Shaping a minibinder against a TIGR02444 family protein

The target was a TIGR02444 family protein, possibly just one domain of it. Its site was a largely helical surface, with leucines and aromatic rings set among polar side chains and a short loop alongside. Every structure and binding effect described here was inferred by computation, and none was observed in an experiment.

Target sequence: MSQHARLPLTLDQLWQFSLQYYSAREIKEACLHLQNHFHGNVNLLLMLKWLDEAKLTFAPQDWSKITQSLGNIESLLRDYRELRRKLKVHVSDSLYKETLHFELQLEKQQQTALVNCINSLTLTDCEHPHLVEQYCLQLGAERLVRIFIQPVSSQSHNL

Starting binder, 83 residues: DDDDEEEEEDEDEIEEIIDDLARATTSEDFKEFLAPALSFLKLFLESAKSKGKKTSKKRYRFVLKLVLELAELFLEHFEKRRQ

Backbone model:
Amino acid sequence: MSQHARLPLTLDQLWQFSLQYYSAREIKEACLHLQNHFHGNVNLLLMLKWLDEAKLTFAPQDWSKITQSLGNIESLLRDYRELRRKLKVHVSDSLYKETLHFELQLEKQQQTALVNCINSLTLTDCEHPHLVEQYCLQLGAERLVRIFIQPVSSQSHNL
Amino acid sequence: DDDDEEEEEDEDEIEEIIDDLARATTSEDFKEFLAPALSFLKLFLESAKSKGKKTSKKRYRFVLKLVLELAELFLEHFEKRRQ
Repeated sequence: MSQHARLPLTLDQLWQFSLQYYSAREIKEACLHLQNHFHGNVNLLLMLKWLDEAKLTFAPQDWSKITQSLGNIESLLRDYRELRRKLKVHVSDSLYKETLHFELQLEKQQQTALVNCINSLTLTDCEHPHLVEQYCLQLGAERLVRIFIQPVSSQSHNL
Repeated sequence: DDDDEEEEEDEDEIEEIIDDLARATTSEDFKEFLAPALSFLKLFLESAKSKGKKTSKKRYRFVLKLVLELAELFLEHFEKRRQ
């Protein structure tokens, strides 16, 4: 086990991991299911998967700090998505694509808040953290656990 | 008469929010959130105005109300971070 101080985790690291992980069709579908049926936060799930793959964990009492860090950005994203859906049938395809591009910027801001939160915590090495599993169980999304616990290298990409 | 002014009032209110956001900060928040949000609002408003000239007045009013809700949503979020 390493006892050396860690460099801070960065937004770019989480964002690049997220783009790669979310690109798989099965992962996208599971994330949308988590969001729409279990009220989960996809950016939080992505960060937890990133930590699982890095074999890092945090103390159980820190879960509340992490969920609090979703804060105003989570409510902003929720309200923004509702407005975007209302706009879809009233705006051109090109303007609608701009609403999707801006939504990605809001997702990036939510990931920034998560990274700042994680960097304020004490992270410890853990061979099998199971953070994504813990989150899915907190939401009642047991049926999604199998999809998210698979190692990233074993995931299928439709190329 | 009152109906004729409603779109202009909504347009002016959105422009005022854009101007308020533009004046509000020189801080780090400006580069990370505010600048992209401001650019998006300006683009969206100008696109809606252009399309409004070619659609029914009722549809244009509806779209403007949604753009106003969006501008207010960004303003509320930014003001919470400052206050």

The binder met the site mainly with its second and third helices. The second laid F33, A37, F40, L43, F44 and S47 along the target, while the third supplied a stripe of side chains running from R59 to H77. Each step was made on the working design, meaning the best one so far, and was compared with it.

The first step was R59L/F62M, and predicted recognition of the target was far poorer than in the starting design. Both R59 and F62, on the binder's third helix, had rested against the target's H90, and the variant had no reliable bound pose. Arginine and phenylalanine offer flat groups that can lie against a histidine ring, which leucine and methionine lack. That may have mattered, though the two mutations could not be judged separately.

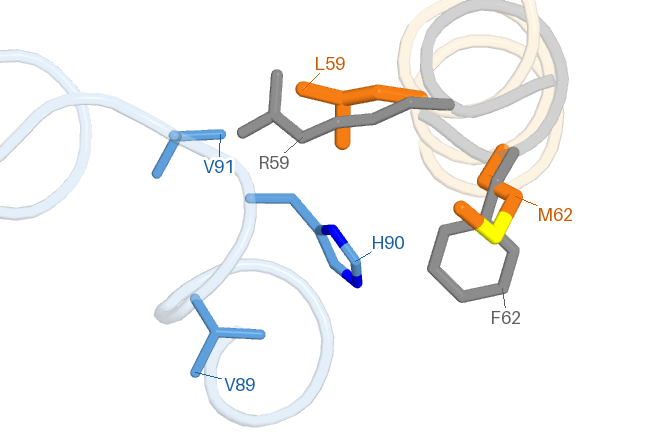
R59L/F62M laid onto the earlier design's pose near target V89, H90 and V91, with old side chains in gray, new ones in orange and target residues in blue. In every panel, a dashed line is a polar contact in that particular model; a bond that most other predictions lack is treated as absent in the text.

The E69V variant was predicted to lose much of its affinity. Binder E69, midway along the third helix, had packed against the target's L83, but with valine the complex could not be placed with confidence. A hydrophobic residue might seem a natural partner for leucine, yet valine is shorter, uncharged and less comfortable in a helix, and any of these could have counted against it.

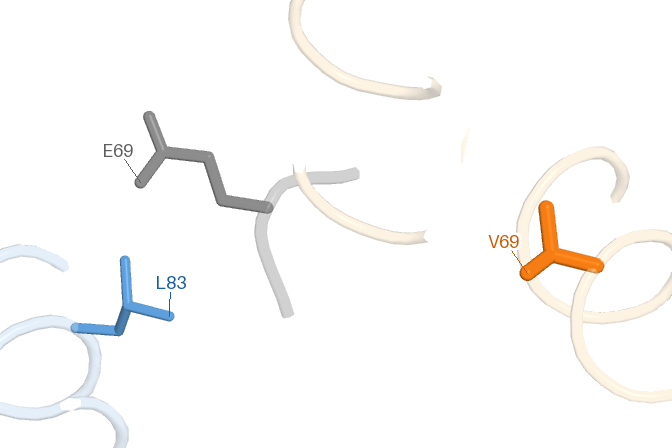
E69V laid onto the earlier design's pose beside target L83.

Next came F33Y, modelled as a weaker binder than the working design. F33, on the second helix, had touched the target's L76, L106 and Q109. The tyrosine variant's pose was uncertain, so I can only suggest that its added hydroxyl was awkward to accommodate beside those leucines.

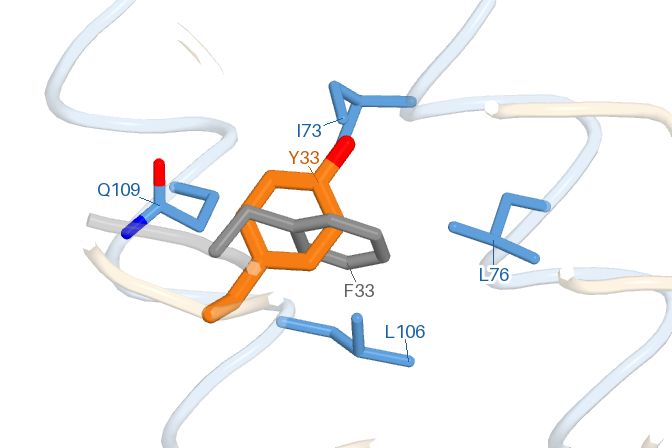
F33Y with target I73, L76, L106 and Q109.

In predicted binding, L66M/F74R underperformed the working design by a wide margin. On the third helix, L66 had lain against target K86 and L87, and F74 against L76, Y80 and F102. No dependable pose emerged. Putting a charge into that hydrophobic cluster is a plausible cause, but the methionine may have contributed too.

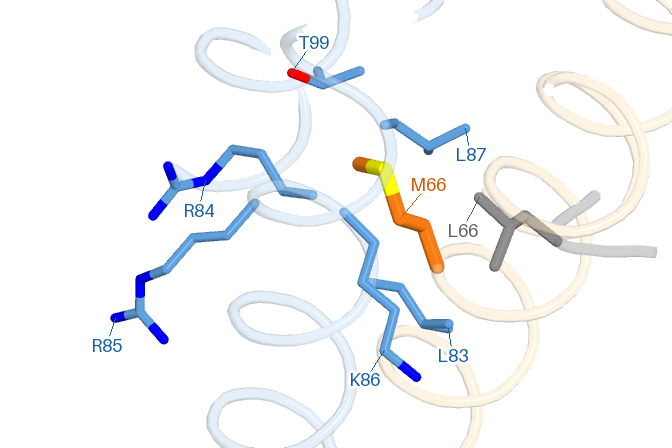
L66M laid onto the earlier design's pose near target L83, K86, L87 and T99.

With R59T, computed binding trailed that of the working design. The arginine's contact with target H90 gave way to an unresolved arrangement. Threonine is short and polar, and like the leucine tried earlier, it probably could not reproduce arginine's long reach and flat, charged tip.

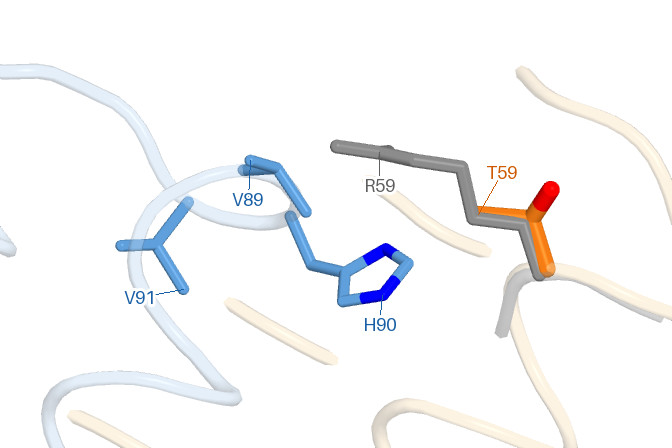
R59T near target V89, H90 and V91.

For F44R/L73A, recognition of the target was predicted to be much poorer. Binder F44, on the second helix, had packed on target L87, L95 and T99, and L73, on the third, against L76 and D79. The model could not settle on a pose. One mutation brought charge to a greasy patch and the other removed most of a side chain, so either could have been responsible.

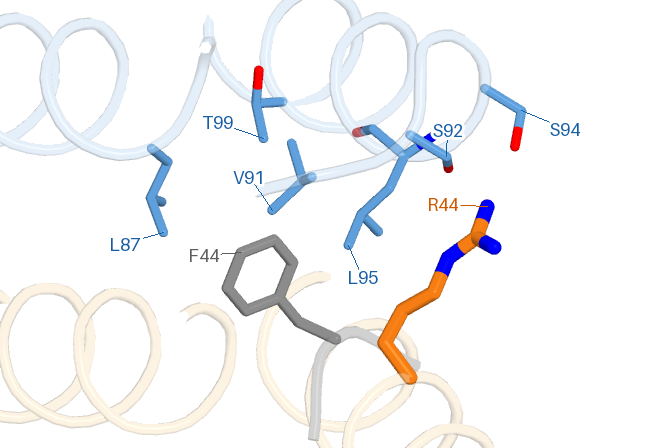
F44R laid onto the earlier design's pose near target L87, V91, L95 and T99.

The V63P variant lost affinity in the prediction. V63 had been another of the third helix's contacts with target H90, and with proline the docking became doubtful. Proline lacks the backbone hydrogen that a helix needs, so it may have distorted this stretch.

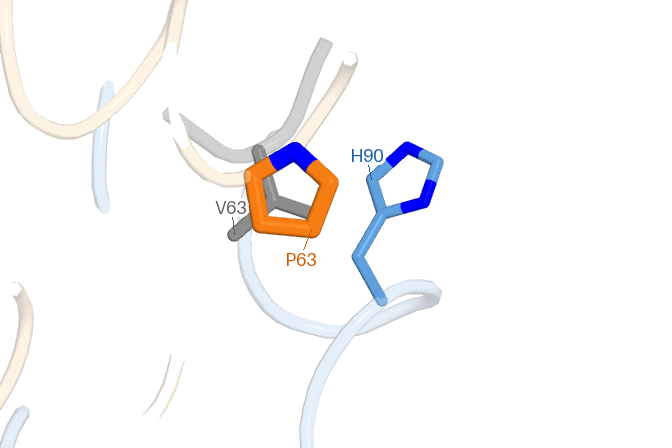
V63P beside target H90.

F44M was predicted to be a far stronger binder than the working design. Where phenylalanine had touched target L87, L95 and T99, methionine touched L87 and L95, so added contacts do not explain the gain. Perhaps a flexible chain that was still hydrophobic fitted between the leucines more easily than a rigid ring. F44M was carried forward.

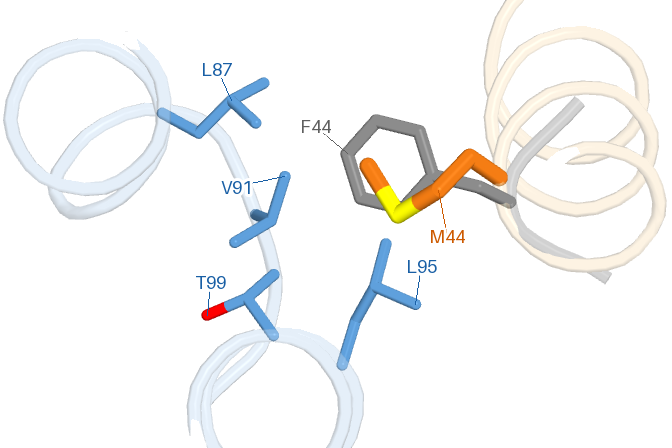
F44M among target L87, V91, L95 and T99.

On that background, the modelled binding of V63A underperformed the working design badly. Valine had packed against target H90, whereas alanine made no lasting contact with the target. A lone methyl group was apparently too short to bridge the gap.

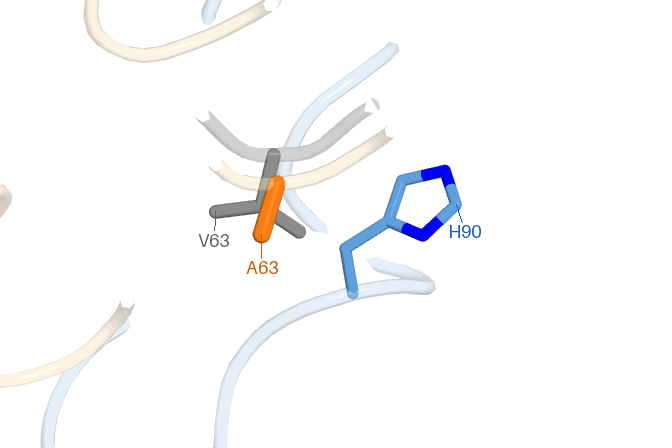
V63A beside target H90.

Predicted binding by R59T/V63A fell far behind that of the working design. In that design V63 rested on target H90 and R59 only grazed it, and shortening both left no trustworthy pose. This agreed with the earlier steps, in which each mutation had been unfavorable alone.

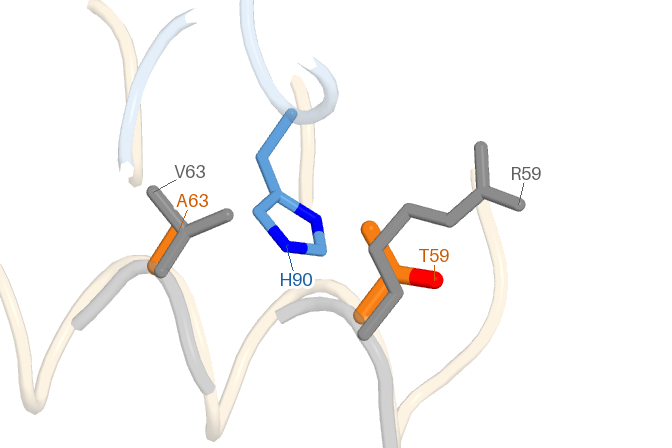
R59T/V63A beside target H90.

In the K51E/L66V variant, computed recognition of the target improved. K51, on the second helix, had only brushed the target's loop residue S92, whereas glutamate formed hydrogen bonds to both its backbone and its side chain. A carboxylate can accept such bonds, which lysine's amine cannot. On the third helix, V66 kept leucine's contacts with target K86 and L87 and added L83.

Nearby, binder R59 now packed on target H90, F62 reached K86 and V63 reached V91, although M44 lost touch with L87. This suggests that the interface resettled slightly, and neither mutation can take the credit alone. Both joined F44M in the working design.

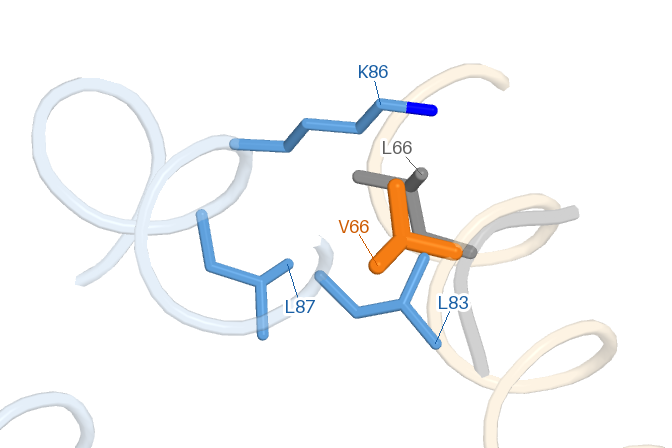
L66V with target L83, K86 and L87.

V63Y was expected to lose a great deal of affinity. Valine had touched both H90 and V91 of the target, while tyrosine kept only V91, and binder M44 regained L87. The large ring seemed unable to sit against H90 as valine did. Taken with alanine and proline, this pointed to a narrow tolerance for size and shape at position 63.

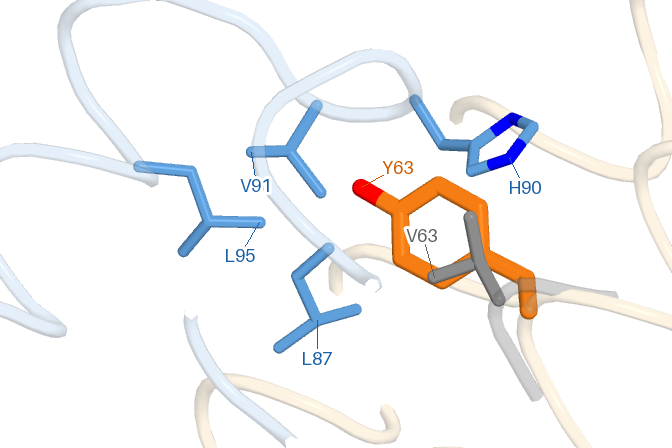
V63Y among target L87, H90, V91 and L95.

L73F came out as a much weaker predicted binder than the working design. Leucine had lain against target L76, D79 and Y80, but phenylalanine touched D79 and L83 instead. Binder F74 also lost target Y80, and a salt bridge that the working design had between binder E69 and target K86 disappeared. The bulkier ring probably disturbed the seating of the third helix.

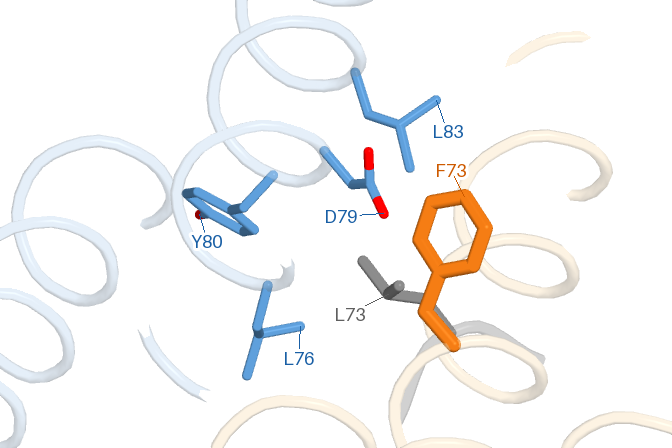
L73F with target L76, D79, Y80 and L83.

The binding of V63A/F78Y was predicted to underperform the working design. Alanine again made no stable contact, giving up target H90 and V91, while binder R59 came away from H90 and F62 from K86. Position 78, also on the third helix, had no persistent contact with the target as either residue. The earlier V63A result makes alanine the likelier cause.

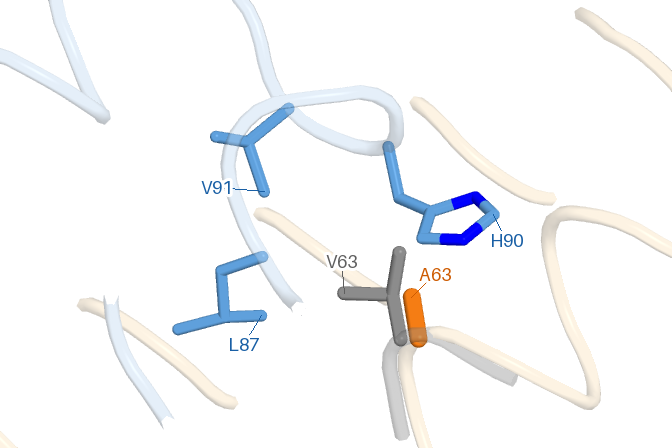
V63A near target L87, H90 and V91.

Modelled binding by A37T/H77Y resembled that of the working design. On the second helix, T37 touched target F102 as alanine had, and on the third, Y77 kept histidine's contacts with N72, I73 and L76. Binder E51 gained packing on S92 and F74 on L106, with no clear benefit. Both positions seemed to have room for a somewhat larger side chain, and the pair was not carried forward.

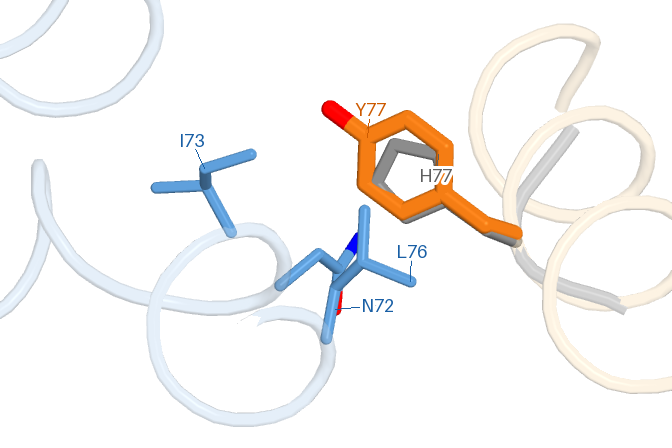
H77Y with target N72, I73 and L76.

The best design overall was therefore F44M/K51E/L66V. It was predicted to bind far better than the start, with a confidently modelled interface in which M44 lay against target L95 and T99.

Final binder sequence: DDDDEEEEEDEDEIEEIIDDLARATTSEDFKEFLAPALSFLKLMLESAKSEGKKTSKKRYRFVLKVVLELAELFLEHFEKRRQ

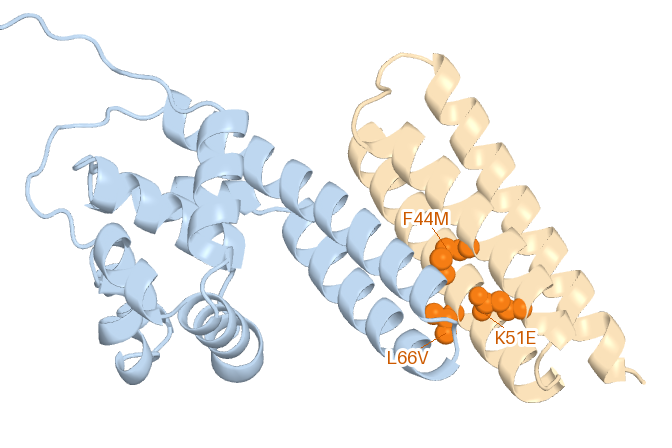
The whole final complex, with the target in pale blue, the binder in pale orange and the side chains that differ from the start as orange spheres.

So what did this target want? The predictions favored a hydrophobic core, with binder F33, F40, L70, L73 and F74 covering the surface around target L76, Y80 and F102, and a flexible methionine at 44 against L95. Around target H90 they favored a long arginine at 59 and a compact valine at 63, with F62 alongside. They also favored glutamate at 69 near K86 and, as a pair, glutamate at 51 bonding to S92 with valine at 66 against L83, K86 and L87. Positions 37 and 77 tolerated the modest enlargement tried there.

The predictions argued against alanine, proline or tyrosine at 63, threonine at 59, valine at 69, tyrosine at 33 and a bulky ring at 73. Arginine at 44 or 74 also looked unwise, although each was tried only alongside another mutation.